# Reading a nanobody's interface with a Sphingomonadales integron protein

The starting design is a nanobody that meets its target, an integron protein from Sphingomonadales or perhaps one domain of it, mainly through CDR2 and CDR3. Structures and outcomes here are all computed, so each substitution's effect is inferred from a model rather than measured.

Target: MLSLLLIGATPASSPVIIGKAGPDLDACLSVGEVGGFKDPAKSFLSVRAAPDTKAREIDRLKGGHWVVMCDDAKDGTWTGIVYAPGDSREMDCGTGSPVESERPYDGPCKSGWVSSKYIKIIAG

Starting nanobody: QVQLVESGGGLVQAGGSLRLSCAASGSTSGINAMGWYRQAPGKQRELVAVITSGDFTTYADSVEGRSTISSDNAKNTVYLQLSSLKPEDTAVYYCNADASDDPYNPGGVIYWGQGTQVTVSS

Computed backbone of the complex, before any changes:
Amino acid sequence: MLSLLLIGATPASSPVIIGKAGPDLDACLSVGEVGGFKDPAKSFLSVRAAPDTKAREIDRLKGGHWVVMCDDAKDGTWTGIVYAPGDSREMDCGTGSPVESERPYDGPCKSGWVSSKYIKIIAG
Amino acid sequence: QVQLVESGGGLVQAGGSLRLSCAASGSTSGINAMGWYRQAPGKQRELVAVITSGDFTTYADSVEGRSTISSDNAKNTVYLQLSSLKPEDTAVYYCNADASDDPYNPGGVIYWGQGTQVTVSS
Repeated sequence: MLSLLLIGATPASSPVIIGKAGPDLDACLSVGEVGGFKDPAKSFLSVRAAPDTKAREIDRLKGGHWVVMCDDAKDGTWTGIVYAPGDSREMDCGTGSPVESERPYDGPCKSGWVSSKYIKIIAG
Repeated sequence: QVQLVESGGGLVQAGGSLRLSCAASGSTSGINAMGWYRQAPGKQRELVAVITSGDFTTYADSVEGRSTISSDNAKNTVYLQLSSLKPEDTAVYYCNADASDDPYNPGGVIYWGQGTQVTVSS
């Protein structure tokens, strides 16, 4: 029974946690820009449900899309992001003010995990 | 499969400089980005610098202005030049590569080197 459960497990969703810098700082401290592609016109960065290349792809971001950088995993090789789905430069996601404690992101924007090497910090 | 070999570490006086090298071998055609990470005693491994095949460079705040990452694609090698070294830069420095089968979705498998020790004395 236990062995069958392990075999049937799918990659879990891992929520992006905000507020890790503490209650006196904004819920997320940095803004990044997607990019660094050899062929920007054809390339995209997968957004995934968990910080793993085998996790379900939930979105695709083109170069130039701005993201709020809120979380990290696997020695900083994955970044937990919050971002606007329709406007690549929209930053009004409720992450620009403090939260009382660490919590999963549940605001008006999308969230998920991306490979950190393709995010360039532009503010924070 | 990719193998990464770091070199260039050692003991250096505070204020000094070092150049670290990372040579990639094996199935290197899928590498889309390489980076340097470091782990000080008792701390988690942290980013130092990244360079992508699209010439994106990123630096941690702690080394901004004191480091330069560069690549020599003919040699499948990336370099990290560190200057104005401080005792707090003492760590094992690890090379890292990101490789993917999909030329248009670069976020892929992560490969790590074995690390090279940098020790900065006062």

Numbering runs sequentially along each chain, without an antibody scheme. CDR2 lies against the target's G36, while CDR3 reaches the target's F44 and S46. Between them, the target's K117 and Y118 meet all three binder loops. On the flank, framework R45 forms a salt bridge with the target's D75, and framework Y37 and W112 rest against the target's T77.

Each candidate is built from the reference, the best design so far, and compared with it. Substitutions always name binder residues.

## The loops around the target's G36 and Y118

With T52S+Y104H, predicted binding goes down. In CDR2, T52 hydrogen-bonds to the backbone of the target's G36 and touches the target's Y118. Serine loses both interactions, and binder G54 loses its own backbone bond to G36. In CDR3, H104 keeps the tyrosine's contacts. Although CDR1 gains hydrogen bonds to the target's K38, the loosened CDR2 may cost more.

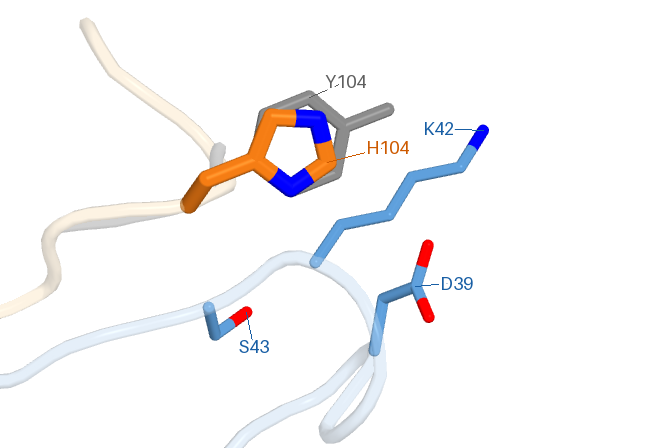
Y104H beside the target's D39, K42 and S43, with the old side chain gray, the new one orange and target residues blue. These views use one predicted model apiece and draw its polar contacts as dashes; the text counts only contacts that most of the models share.

The A33V+M34L variant is expected to bind far more weakly than the reference. In CDR1, A33 sits against the target's K117 and Y118, while M34 only grazes K117. The model cannot place this variant reliably. Valine may crowd a spot suited to alanine, but either substitution could be responsible.

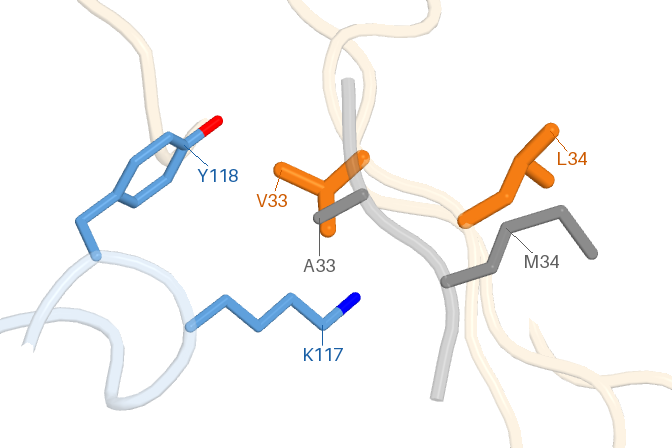
A33V+M34L near the target's K117 and Y118.

For the binder carrying Y104F+G108A, predicted association is strongly disfavored. F104 keeps the tyrosine's contacts and adds the target's S43. Position 108 in CDR3, previously just brushing the target's T53, now makes a backbone hydrogen bond to it. These contacts do not explain the drop.

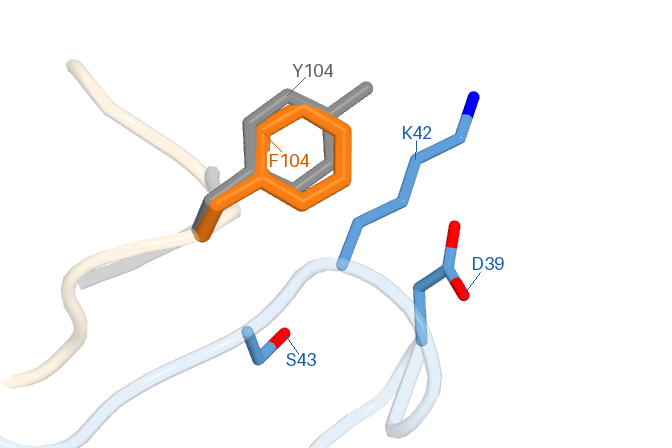
Y104F with the target's D39, K42 and S43.

G54R+P106E severely compromises predicted affinity. G54 shares a backbone hydrogen bond with the target's G36, and P106 in CDR3 nestles against the target's F37 and Y118. No dependable binding geometry emerges. Arginine may overfill the close CDR2 approach, or glutamate may bring a charge into an aromatic patch.

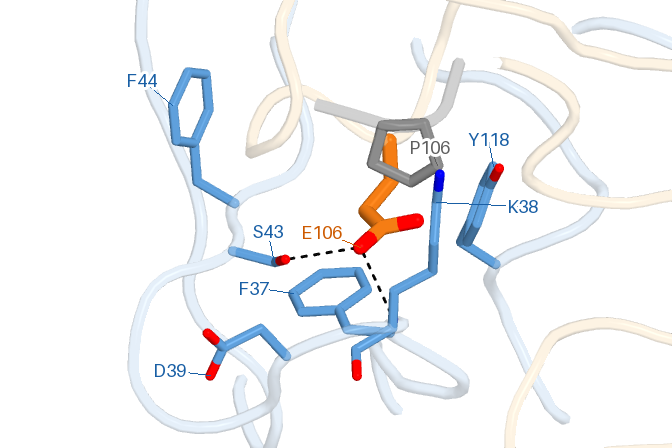
P106E amid the target's F37, K38, D39, S43, F44 and Y118.

The binder bearing G54A+D98H falls far short of the reference in the prediction, and its position on the target is uncertain. Glycine 54 is replaced again, and CDR3 gives up an acid that lies against the target's K117 and hydrogen-bonds to the target's Y118. Losing either glycine's backbone freedom or that negative charge could matter.

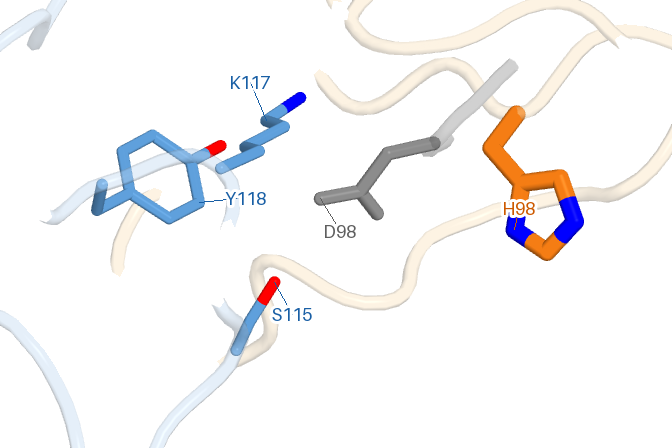
D98H near the target's S115, K117 and Y118.

## CDR3 and the target's F44 to R48 stretch

Introduced into the reference, S53A+P106V produces a gain in predicted binding. In CDR2, A53 settles against the target's K38, which serine only skimmed. V106 keeps proline's aromatic neighbors, adds the target's L45, and makes backbone hydrogen bonds with the target's F44 and Y118. Unlike proline, valine has a backbone NH to donate, which plausibly helps anchor the loop. Both substitutions are carried forward.

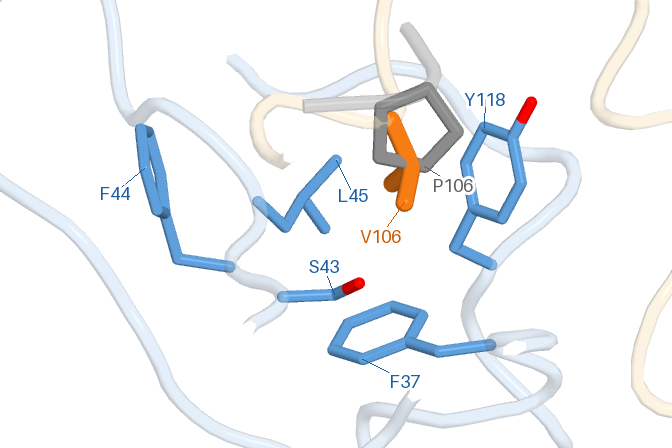
P106V among the target's F37, S43, F44, L45 and Y118.

With D98F+N105M, predicted binding goes down sharply. In the reference, D98 hydrogen-bonds to the target's S115 and Y118, and N105 to the target's S46. Their hydrophobic replacements are ill suited to such bonds, which may be why the model finds no trustworthy arrangement.

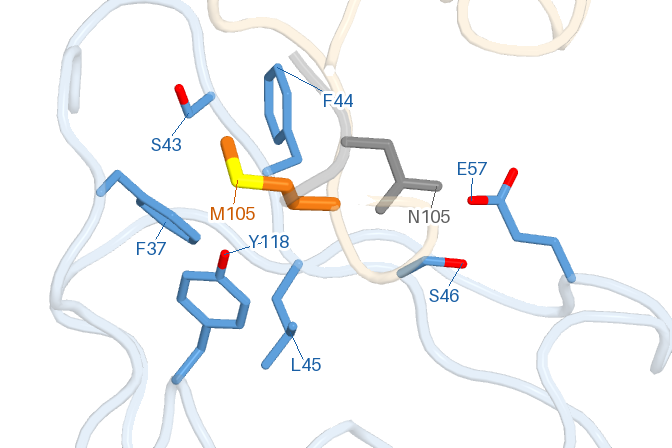
N105M with the target's F37, S43, F44, L45, S46, E57 and Y118.

The N105D+G107N variant is expected to bind more strongly than the reference. D105 keeps the hydrogen bond to the target's S46, adds one to its backbone, and forms a salt bridge with the target's R48, although the target's like-charged E57 is close. G107 made little contact, whereas N107 lies against the target's L45 and W78 and hydrogen-bonds to the target's S46 and S115. This richer polar network probably accounts for the gain, and the pair joins the reference.

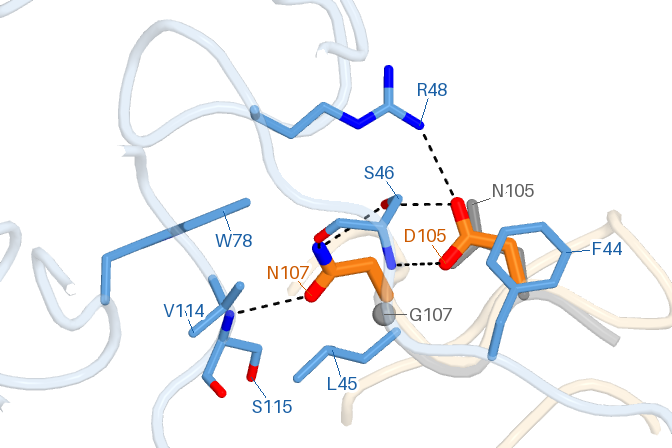
N105D+G107N alongside the target's F44, L45, S46, R48, W78, V114 and S115.

For the binder carrying T57E+V106F, predicted association is disfavored. T57, in CDR2, makes a backbone hydrogen bond to the target's K120, but E57 has no lasting contact. F106 keeps valine's backbone bonds while trading the target's L45 for the target's K38 and S43. Either the lost CDR2 bond or the ring's different fit could explain the decline.

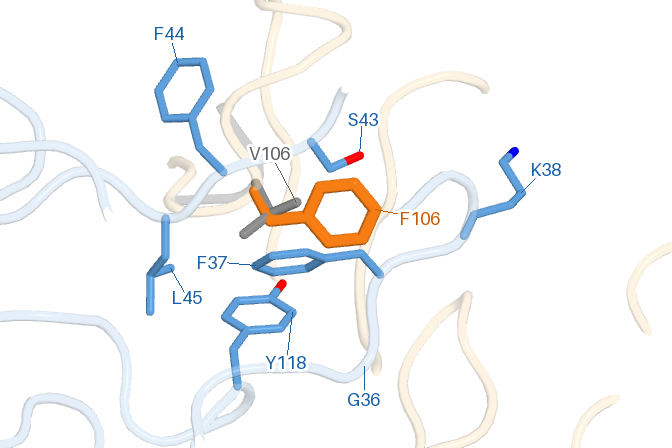
V106F among the target's G36, F37, K38, S43, F44, L45 and Y118.

## Around the target's K117

D98E boosts predicted affinity. Aspartate touches the target's K117 and hydrogen-bonds to the target's S115 and Y118. Glutamate gives up the Y118 bond but keeps the one to S115 and forms a salt bridge with K117. Its extra methylene appears to bring the charge within better reach of the lysine. E98 is carried forward.

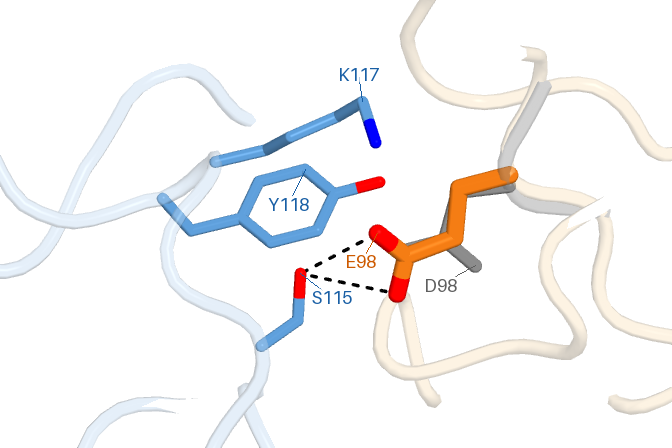
D98E beside the target's S115, K117 and Y118.

The binder bearing G35E is predicted to underperform the reference by a wide margin. This CDR1 glycine scarcely reaches the target's K117, and glutamate forms a salt bridge with it. However, framework Y37 loses the target's T77, and framework R45 loses its salt bridge with the target's D75. The added bulk seems to shift the framework away, so a new salt bridge can cost more than it brings.

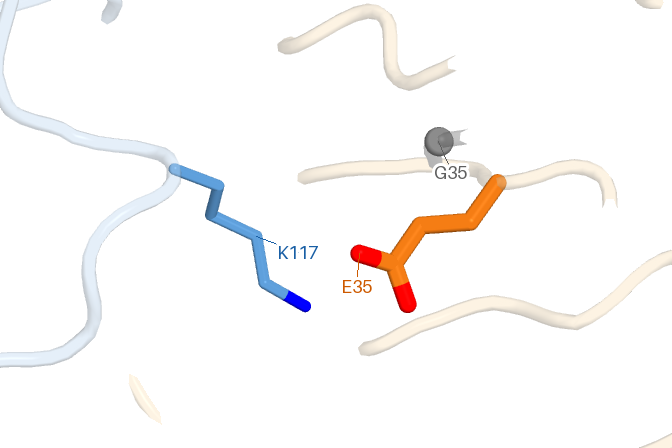
G35E next to the target's K117.

## CDR3 and its neighboring loops

Introduced into the reference, A53V+V106P produces a loss in predicted binding. V53 touches the target's K38 just as alanine does. Proline at 106 gives up the backbone bonds with the target's F44 and Y118, along with contact to the target's L45. Binder D105 and N107 also lose contacts, though N107 gains a bond to the target's R48. This supports the idea that the backbone at 106 organizes its neighbors.

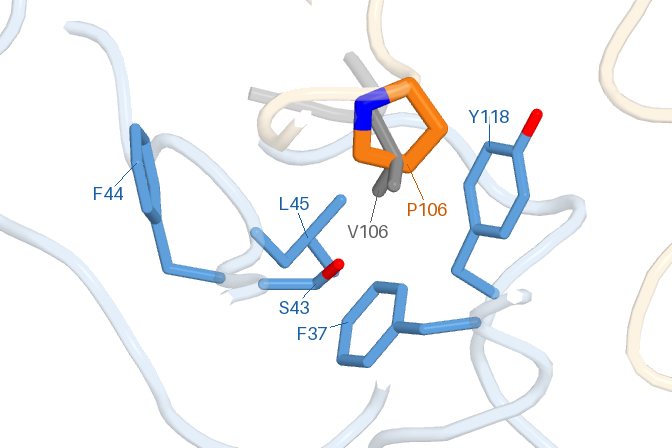
V106P among the target's F37, S43, F44, L45 and Y118.

With Y104F, predicted binding stays about the same, and the reference keeps tyrosine. Both rings touch the target's K42 and F44, and the backbone bond with F44 persists, so the hydroxyl looks dispensable. That casts suspicion on G108A in the earlier pairing, although the surrounding loop has since changed.

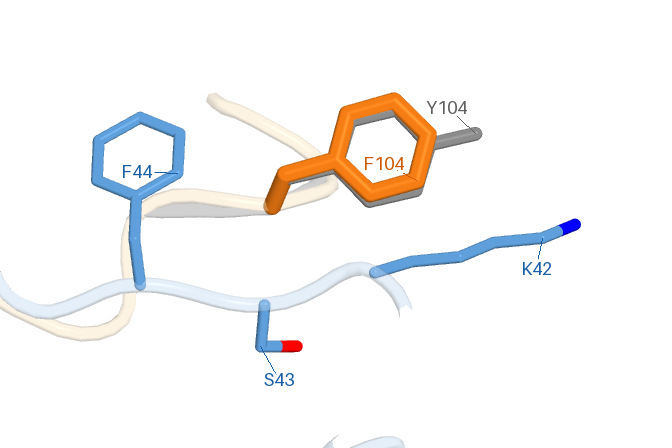
Y104F with the target's K42, S43 and F44.

The E98D+N107V variant is expected to bind far more weakly than the reference. D98 bonds to the target's Y118 but loses the salt bridge with the target's K117. V107 touches the target's S115 and Y118 without asparagine's hydrogen bonds, and binder D105 loses its bond to the backbone of the target's S46. Weakening both polar anchors together plausibly explains the size of the loss.

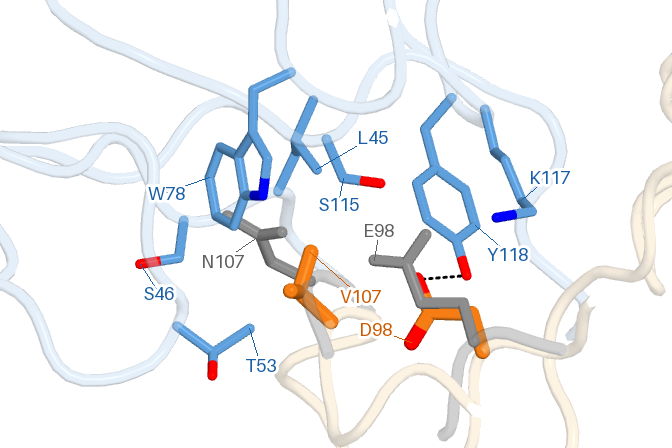
E98D+N107V near the target's L45, S46, T53, W78, S115, K117 and Y118.

For the binder carrying N32G+V50K, predicted association is strongly disfavored, and no reliable complex forms in the model. In the reference, N32 in CDR1 rests against the target's Y118, and V50 in CDR2 against the target's K117. Glycine removes a contacting side chain, while lysine would put a positive charge beside another. Either could contribute.

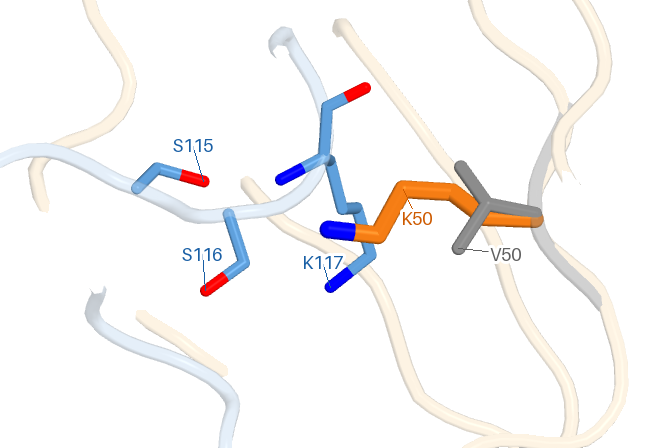
V50K near the target's S115, S116 and K117, with the variant laid onto the earlier design's pose.

## What the target asks of a binder

The best design carries S53A+D98E+N105D+P106V+G107N. It is predicted to bind far better than the start, with a confidently modelled interface.

Final nanobody: QVQLVESGGGLVQAGGSLRLSCAASGSTSGINAMGWYRQAPGKQRELVAVITAGDFTTYADSVEGRSTISSDNAKNTVYLQLSSLKPEDTAVYYCNAEASDDPYDVNGVIYWGQGTQVTVSS

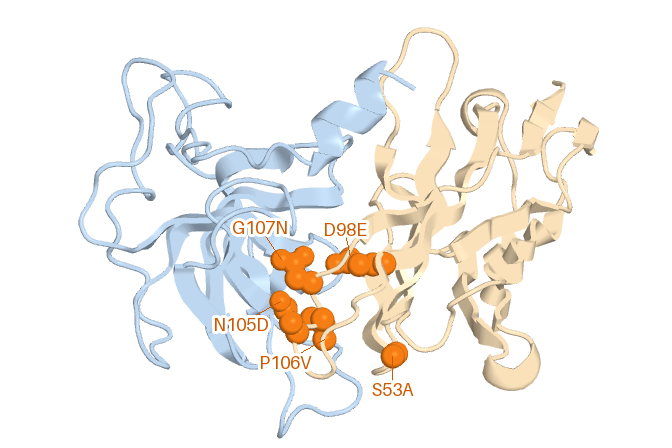
The final complex, with the target pale blue, the binder pale orange and side chains that differ from the start as orange spheres.

The predictions favor a CDR3 anchored by both side chains and backbone. Glutamate at binder position 98 reaches the target's K117, aspartate at 105 pairs with the target's R48, and asparagine at 107 links the target's S46 and S115. Position 106 suits a compact hydrophobic residue with a free backbone NH, while 104 accepts tyrosine or phenylalanine.

Elsewhere in the binder, they favor keeping T52 and G54 against the target's G36, small residues at 33, 35 and 53, valine at 50, and the framework contacts with the target's D75 and T77. F56, which spans the target's G36 and Y118, and N96, which bonds to the target's K117, persist but are untested.

The clearest thing to avoid is glutamate at 35. Paired substitutions also caution against replacing glycine at 54 or 108, placing positive charge near the target's K117, putting proline or glutamate at 106, and making 98, 105 or 107 hydrophobic.